The starting design was an antibody Fv set against a cupin domain-containing protein from Paracoccaceae, possibly one domain of a larger protein.

Target: MTRMTTTITAIAMACLTVGAATGSEEETVTMLLNQTLAGMNGKEVNMVQVDVPAGFETERHLHPGHMFMYVLDGAVEIEVEGLPTVQLAAGEAVYEIPGIPMVGRNLSTTEGATLLIFALGDVGAPLELPAPE

Starting Fv: VH: DVQLQESGPSLVKPSQTLSLTCSVTGDSIARGRWSWIRKFPGNRLEYMGYVHRGGKTAYNPSLKSRISITRDTSKNQYYLDLNSVTTEDTATYYCANLNSGYWGQGTLVTVSA VL: DIVLTQSPATLSVTPGNSVSLSCRASQSVGNALHWYQQKSHESPRLLIKAVDIRASGIPSRFSGSGSGTDFTLSINSVETEDFGMYFCQQMFKKIPTFGGGTKLEIK

Modelled complex:
Amino acid sequence: MTRMTTTITAIAMACLTVGAATGSEEETVTMLLNQTLAGMNGKEVNMVQVDVPAGFETERHLHPGHMFMYVLDGAVEIEVEGLPTVQLAAGEAVYEIPGIPMVGRNLSTTEGATLLIFALGDVGAPLELPAPE
Amino acid sequence: DVQLQESGPSLVKPSQTLSLTCSVTGDSIARGRWSWIRKFPGNRLEYMGYVHRGGKTAYNPSLKSRISITRDTSKNQYYLDLNSVTTEDTATYYCANLNSGYWGQGTLVTVSA
Amino acid sequence: DIVLTQSPATLSVTPGNSVSLSCRASQSVGNALHWYQQKSHESPRLLIKAVDIRASGIPSRFSGSGSGTDFTLSINSVETEDFGMYFCQQMFKKIPTFGGGTKLEIK
């Protein structure tokens, strides 16, 4: 019994600008599924796998859409502005409210983490945006 | 349960430095974001700044030339220094962690000649 | 700087009636909008986080709504313990700001 998984060329979620710092490990984002939703005009789901290097911490960012995150392997911490900090181990999940700045980090300095993300949002919207200073 | 408690002088003269201590129990200040907030007469709240994990800081631009927030993780305390105070700095000063929602009880500091 | 404008400045209400308090942001703050209550001689108390999520222990008569720039705190059937100051706060920018407050007082 075989499930079909559409694997698309990895999309780097790292926001690289001209003159971005070099030598830092970046997350690797693999698009697993992009699907428009029957009966929900203008909405799409993106399912992505994110491989988070050991010691990695994101920039302060936000998600315009709804984010559901599941830890496949490793452990991470999610620090959302004004909300309790959440630590997640493999097998645990969290919902991230749209439009609130946050930082994510790998809790391990020696091992990578793997996340599965289910993102529901407007067709063509980016999965994340830099949070304003 | 996390508790925050402010301590320091209740009276400071103009042009001096206002120095306050926040003592934290029930959580480690090595993680998270630890803030100073003040309430002026007339009930206006002003966010002053924070110290974050790794000792990183951010300050309200209106205060940035006068404010310093530091910490001592071995004592589980963090500090506010506000230089060159005037009577307009008279306020109740709070330490707080806005992620956990815990605030100190506040300490009134009067700046008066 | 994101300015939060609260209206009205003072709201007089008879206990048992319902009220709405307004908070308007000078630019979008997404869902990073929180509400605090402060009674006389007390520290601020978080009421509503992220627009519409009640903080732990907050009665169901408190609710929040809105998005982007326009936000509302609603209190159904105001009780005598509800009188005091109410502040909105944004945490969208790195440095939070508070609204000027609404004083809820007995009519």
């Amino acid at each position: 019994m075989t499930r079909m998984t559409t694997t698309i060329t990895a999309i780097a979620m790292a926001c690289l600008t001209v003159g971005a710092a070099t030598g830092s490990e970046e997350e690797t984002v693999t698009m697993l599924l992009n699907q428009t939703l029957a009966g929900m005009n203008g909405k799409e789901v993106n399912m992505v796998q994110v491989d988070v290097p050991a010691g990695f911490e994101t920039e302060r960012h936000l998600h315009p859409g709804h984010m559901f995150m599941y830890v496949l392997d490793g452990a991470v911490e999610i620090e959302v502005e004004g909300l309790p900090t959440v630590q997640l181990a493999a097998g645990e999940a969290v919902y991230e409210i749209p439009g609130i700045p946050m930082v994510g980090r790998n809790l391990s300095t020696t091992e990578g983490a793997t996340l599965l993300i289910f993102a529901l949002g407007d067709v063509g919207a980016p999965l994340e945006l830099p949070a304003p200073e | 349960d996390v508790q925050l408690q402010e301590s320091g002088p209740s009276l400071v003269k103009p042009s001096q430095t206002l120095s306050l201590t926040c003592s934290v129990t029930g959580d480690s200040i090595a993680r998270g974001r630890w803030s100073w907030i003040r309430k002026f007469p007339g009930n206006r709240l002003e966010y002053m700044g924070y110290v974050h994990r790794g000792g990183k800081t951010a300050y309200n631009p209106s205060l940035k030339s006068r404010i310093s927030i530091t910490r001592d993780t071995s004592k589980n305390q963090y500090y506010l220094d506000l230089n060159s105070v005037t009577t307009e700095d008279t306020a109740t000063y709070y330490c707080a962690n806005l992620n956990s929602g815990y605030w100190g009880q506040g300490t009134l500091v009067t700046v008066s000649a | 700087d994101i300015v939060l404008t609260q209206s009205p400045a003072t709201l007089s209400v008879t206990p048992g009636n319902s009220v709405s308090l307004s908070c308007r942001a000078s630019q979008s703050v997404g869902n990073a909008l929180h509400w605090y209550q402060q009674k006389s001689h007390e520290s601020p108390r978080l009421l509503i986080k992220a627009v519409d999520i009640r903080a732990s222990g907050i009665p169901s008569r408190f609710s929040g709504s809105g998005s982007g720039t326009d936000f509302t705190l609603s209190i159904n059937s105001v009780e005598t313990e509800d009188f005091g100051m109410y502040f909105c706060q944004q945490m969208f920018k790195k440095i939070p700001t508070f609204g000027g407050g609404t004083k809820l007082e007995i009519k």

Every outcome here was a prediction drawn from a modeled target–binder complex, and neither structures nor binding were measured. Numbering runs sequentially along each chain, without an antibody scheme. Binder residues are marked VH or VL, and unmarked residues are the target's.

The Fv sat mostly on loops. VH Arg33 formed a salt bridge with Glu81, VH His52 hydrogen-bonded to Glu79, and VH Asn99 bonded to the backbone of Val80 and Leu83. VL Asn31 and VL Ala32 lay against the Ile97–Ile100 loop. In CDR-L3, VL Met91 covered Glu81 and Gly82, VL Phe92 rested on Leu62, Pro101 and Pro132, and VL Lys94 paired with Glu133. This design was the first incumbent, the standard for comparison until another displaced it.

VH R53L with VL N31V/A50G/K93S gave a much poorer predicted binder. No reliable pose emerged, so only the old contacts offered clues. VL Asn31 had hydrogen-bonded to the Pro98 backbone, which a valine side chain cannot do. Removing VH Arg53 from beside Arg105 should have eased charge repulsion, but any benefit was hidden.

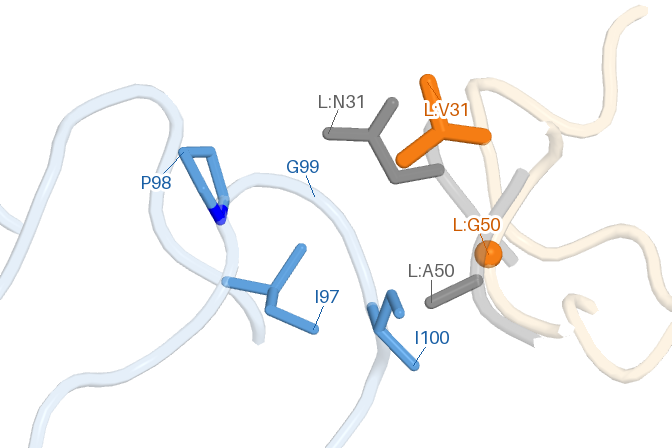
VL N31V/A50G beside Ile97, Pro98 and Ile100, with old side chains gray, new ones orange and target residues blue. Only one of the repeated predictions is pictured each time, with dashes for its possible hydrogen bonds; the text follows the consensus of the predictions, so the two can differ.

VL N31F/F92G was expected to hurt badly, and the complex could not be modeled with confidence. Glycine removed the CDR-L3 ring that had covered Leu62, Pro101 and Pro132, while the new ring in CDR-L1 may have crowded the Pro98 loop.

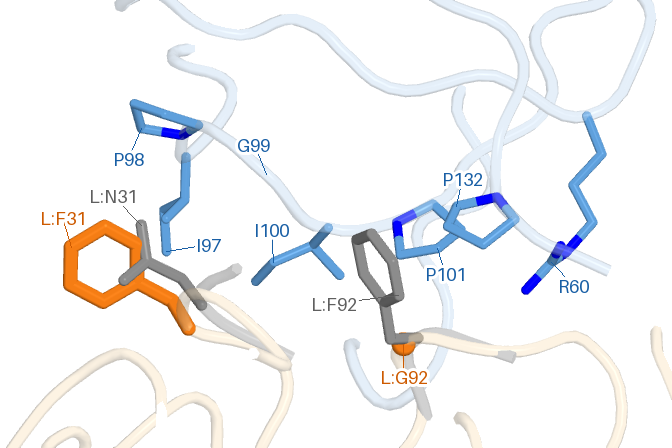
VL N31F/F92G near Ile97, Pro98, Pro101 and Pro132.

The design carrying VH G32Y/R53S and VL F92Y/K94S scored far below the incumbent, with its placement uncertain. Serine could not reproduce the salt bridge from VL Lys94 to Glu133, though that was only one possible cause among four mutations.

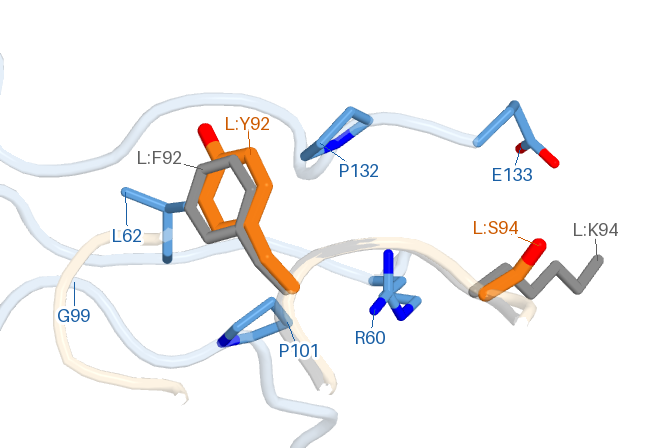
VL F92Y/K94S laid onto the earlier pose, near Leu62, Pro132 and Glu133.

With VH R53A and VL G30L/K94Y, the Fv was predicted to bind far more weakly and again lacked a dependable pose. It gave up the charge facing Glu133 and the arginine lying against Arg105, and their effects could not be separated from added bulk near Gly99.

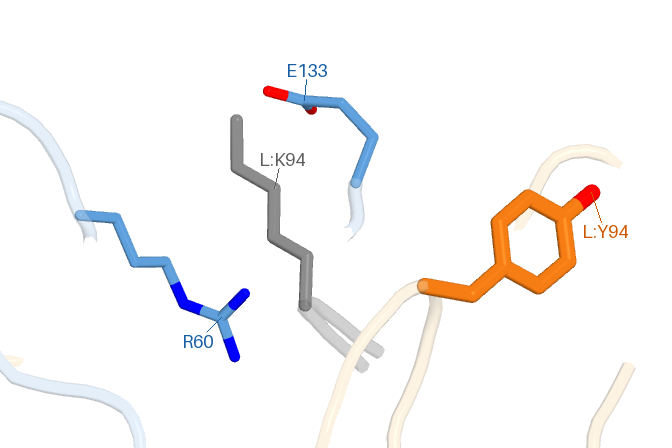
VL K94Y laid onto the earlier pose, beside Arg60 and Glu133.

VL G30Y/M91F was a better predicted binder and became the incumbent. VL Tyr30 rested on Gly99, which the glycine had only grazed, and VL Phe91 kept the methionine's contacts while reaching Ile100. Flat rings can lie close to the exposed backbone at glycines, which may explain the gain. VH Asn99 and VL His34 also acquired hydrogen bonds to the Gly82 backbone, although VL Asn31 lost its bond to Gly99 and VL Ala32 drew back from Ile100.

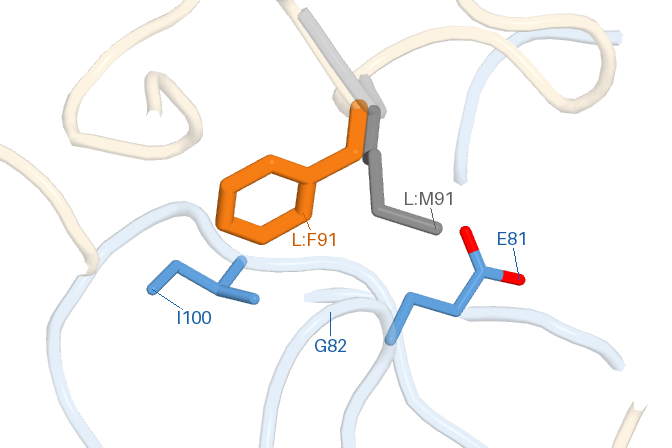
VL M91F beside Glu81, Gly82 and Ile100.

Adding VH H52K/N99D/S100E was expected to help, and all three mutations were carried forward. In CDR-H3, VH Glu100 reached Pro84, where serine had made no lasting contact. VH Asp99 kept the Gly82 bond but dropped those to Val80 and Leu83, and VH Lys52 lost the histidine's hold on Glu79. With more contacts lost than gained, the interface did not readily explain the improvement.

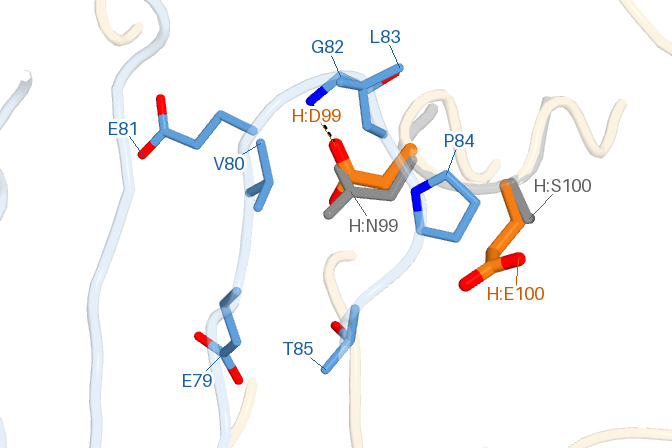
VH N99D/S100E along the target segment from Glu79 to Thr85.

VH R53K together with VL N31Q/A32M/K94R was expected to be a much weaker binder, and no trustworthy pose was found. Both charge swaps were conservative, but they altered the side chains bridging to Glu77 and Glu133. Alternatively, the longer CDR-L1 residues may not have fitted against the Ile97–Ile100 loop.

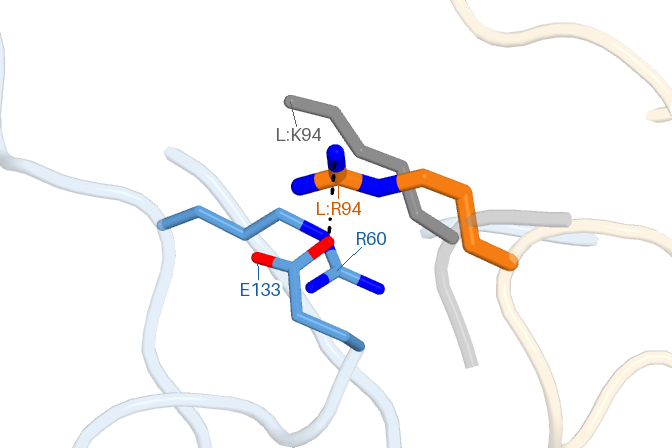
VL K94R beside Arg60 and Glu133.

VL Y30R/K93L scored about level with the incumbent and was not kept. VL Arg30 stayed on Gly99 and traded Pro64 for Leu62, while VL Leu93 added Glu133 to the lysine's contact with Pro132. The arginine's long chain and flat tip may have stood in for the ring, or the two mutations may have offset each other.

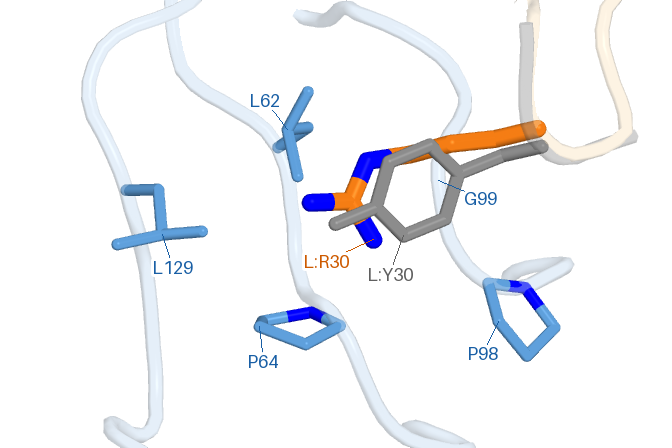
VL Y30R among Leu62, Pro64, Pro98 and Gly99.

VH G101D with VL N31L/F92H/K93E was predicted to bind more tightly, making it the new incumbent. VL Leu31 laid a nonpolar side chain against Ile97 and Pro98 and bonded to Pro98 through its own backbone. VL His92 gave up Leu62 and the Arg60 bond but stayed on Pro132 and hydrogen-bonded to the Gly99 backbone. VL Glu93 made only glancing contacts, and VH Asp101 none that lasted. Elsewhere, VH Lys52 formed a salt bridge with Glu79, VL Tyr30 reached Pro98 and VL Ala50 met Ile97. A closer fit around the Pro98 loop was a plausible cause, though no mutation was isolated.

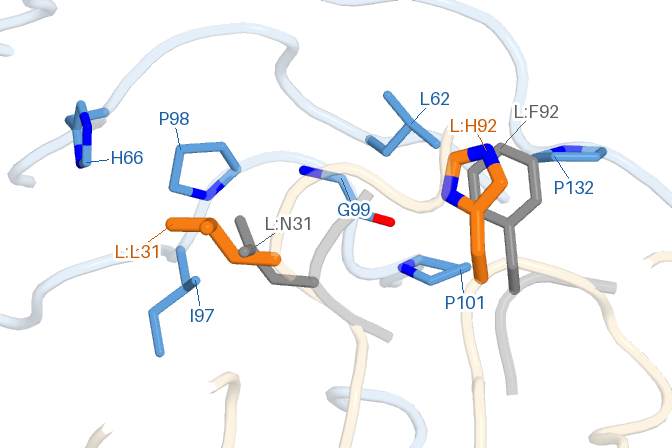
VL N31L/F92H near Ile97, Pro98, Gly99 and Pro132.

Combining VH R33S/D99P with VL H34D produced a far poorer predicted binder with no well-defined pose. The mutations removed the Glu81 salt bridge and replaced both residues bonded to the Gly82 backbone, so this turn probably lost most of its polar anchoring at once.

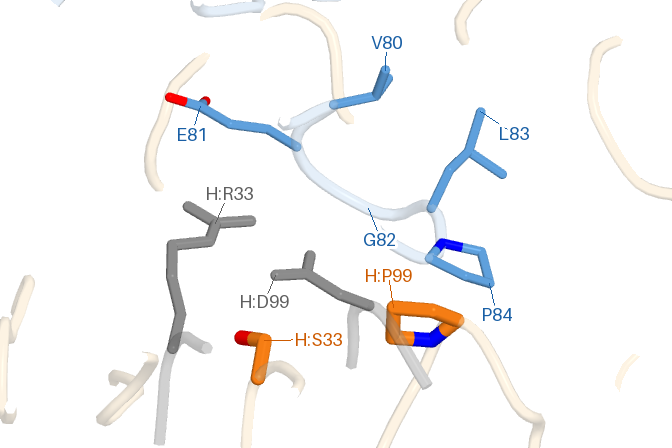
VH R33S/D99P beside Glu81, Gly82 and Leu83.

VH L98F plus VL Y30R/L31D/H34R was expected to hurt severely and also left the pose unresolved. Aspartate put a charge where VL Leu31 had covered Ile97 and Pro98, and the larger residues at VH 98 and VL 34 may have crowded Gly82. Arginine at VL 30 had been tolerated in another setting, making it a less likely cause.

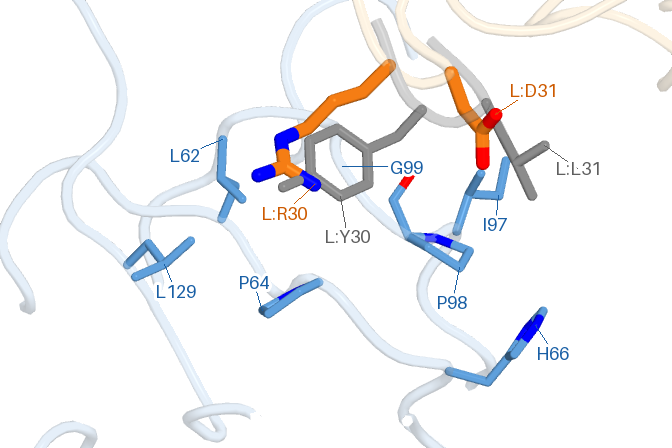
VL Y30R/L31D near Pro64, Ile97, Pro98 and Gly99.

VH K52R with VL Y30F/H92F scored below the incumbent. VH Arg52 kept the Glu79 salt bridge but brought its charge near Arg105. VL Phe30 held Gly99 while losing Pro64 and Pro98, and VL Phe92 regained Leu62 but lacked the histidine's hydrogen bond. VL Leu31 also lost its Pro98 backbone bond and VL Ala50 left Ile97, suggesting a looser hold on that loop.

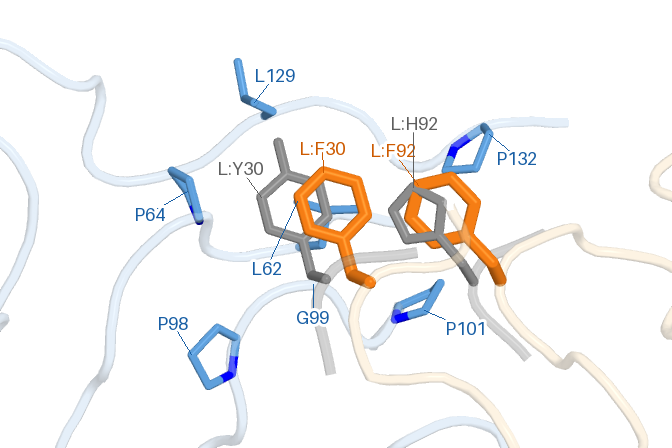
VL Y30F/H92F near Leu62, Pro64, Gly99 and Pro132.

The related design VL Y30L/H92F was predicted to bind much more weakly than the incumbent. The same contacts were lost, and this time VL Phe92 missed Gly99 as well. Leucine may have covered the loop less well than a ring, although the two designs also differed at VH 52.

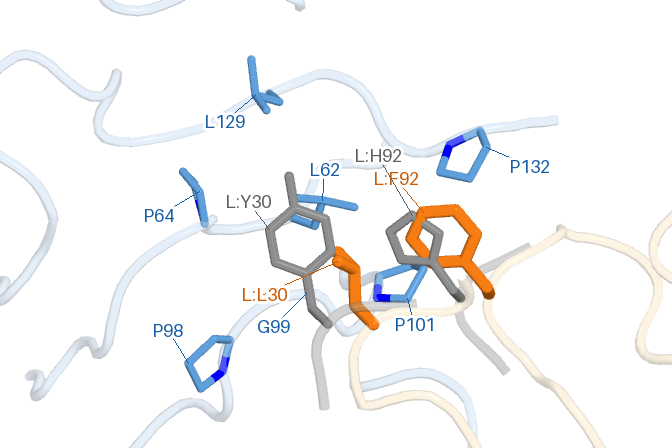
VL Y30L/H92F near Pro64, Pro98, Gly99 and Pro132.

VH K52Y and VL H92L/E93T together made a poorer predicted binder. VH Tyr52 exchanged the salt bridge for hydrogen bonds to Glu79 and Arg105. VL Leu92 left Gly99 for Pro101 and a backbone bond to Arg60, while VL Thr93 remained peripheral. VL Tyr30 came away from Pro64 and Pro98, hinting that VL His92 had helped seat the neighboring CDR-L1.

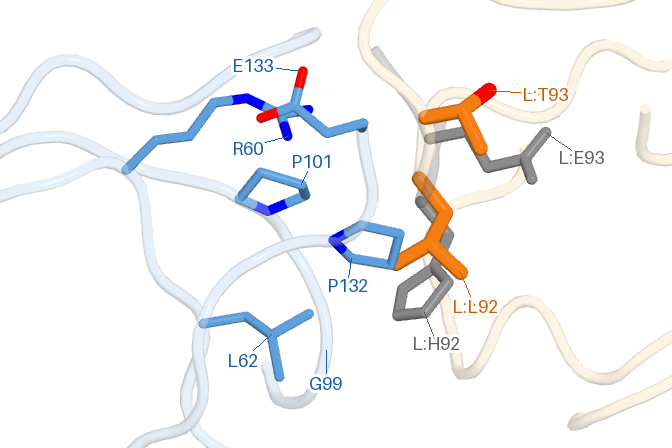
VL H92L/E93T near Arg60, Gly99, Pro101 and Pro132.

VL K49P/F91Y was expected to be a weaker binder. Proline at this framework position only brushed Leu83, where the lysine had lain against it, and may have strained the backbone. VL Tyr91 kept all the phenylalanine's partners, so the contacts showed no gain from its hydroxyl. VH Lys52 also lost its Glu79 salt bridge.

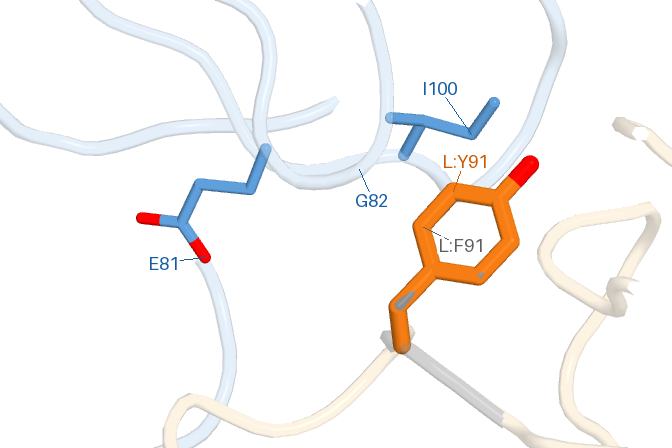
VL F91Y beside Glu81, Gly82 and Ile100.

VH D99A with VL Y30M/K49L fell far below the incumbent in predicted binding. VH Ala99 touched Leu83 and Pro84 but lost the Gly82 bond, VL Met30 exchanged Pro98 for Leu62, and VL Leu49 scarcely reached Leu83. VL Phe91 slipped off Glu81 and VL Lys94 packed less closely on Glu133. A new salt bridge from VH Arg33 to Glu79 apparently could not compensate.

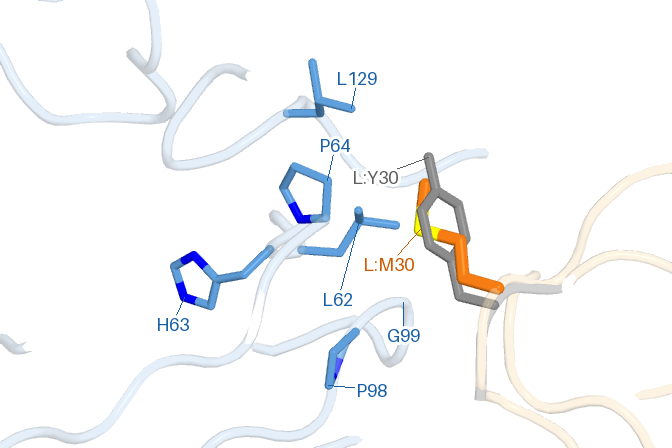
VL Y30M among Leu62, Pro64, Pro98 and Gly99.

VL Y30F/A32G was expected to hurt substantially. Without the hydroxyl, VL Phe30 again held only Gly99, and VL Gly32 lost the alanine's contact with Ile100. VL Leu31 lost its Pro98 backbone bond and VL His92 stopped packing on Gly99. Two small deletions, one of which also added flexibility, seemed enough to loosen CDR-L1.

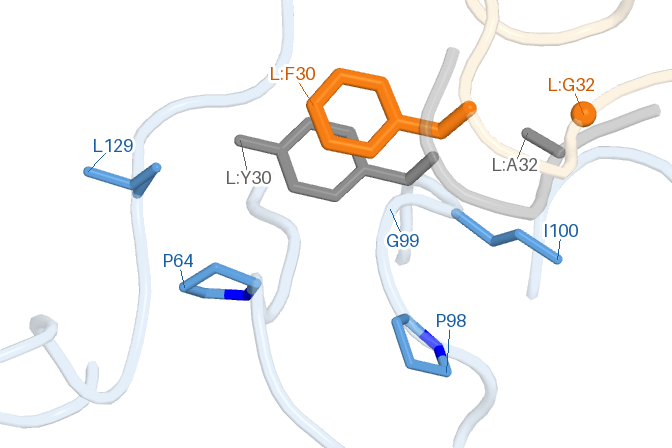
VL Y30F/A32G near Pro64, Pro98, Gly99 and Ile100.

The best design overall carried VH H52K/N99D/S100E/G101D and VL G30Y/N31L/M91F/F92H/K93E. It was predicted to bind far more tightly than the starting Fv, with a confidently modeled interface.

Final Fv: VH: DVQLQESGPSLVKPSQTLSLTCSVTGDSIARGRWSWIRKFPGNRLEYMGYVKRGGKTAYNPSLKSRISITRDTSKNQYYLDLNSVTTEDTATYYCANLDEDYWGQGTLVTVSA VL: DIVLTQSPATLSVTPGNSVSLSCRASQSVYLALHWYQQKSHESPRLLIKAVDIRASGIPSRFSGSGSGTDFTLSINSVETEDFGMYFCQQFHEKIPTFGGGTKLEIK

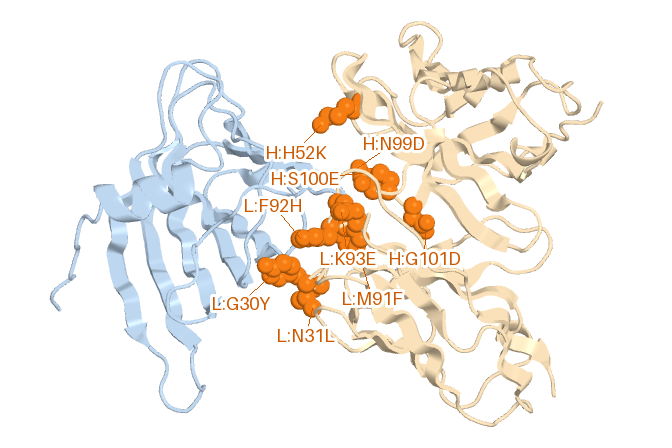
The whole final complex, with the target pale blue, the binder pale orange and side chains differing from the start as orange spheres.

The predictions favored a close hold on two target loops, although mutations always came in groups and single-position preferences remain inferences. Around Ile97–Ile100, they favored tyrosine at VL 30, nonpolar leucine at VL 31, alanine at VL 32 and histidine at VL 92 bonding to the Gly99 backbone. Around Glu81–Pro84, they favored phenylalanine at VL 91, hydrogen-bonding residues at VH 99 and VL His34, and the long side chains of VL Lys49 and VH Glu100. Positive charges at VH 33, VH 52 and VL 94 matched Glu81, Glu79 and Glu133.

The models argued against stripping the polar partners of Glu81 and Gly82, or exchanging VL Tyr30 or VL His92 for purely nonpolar residues once both were in place. They also gave no support for replacing VL Lys94 or VH Arg53, despite the latter's nearness to Arg105: every design that changed either one, always alongside other mutations, lost a reliable pose.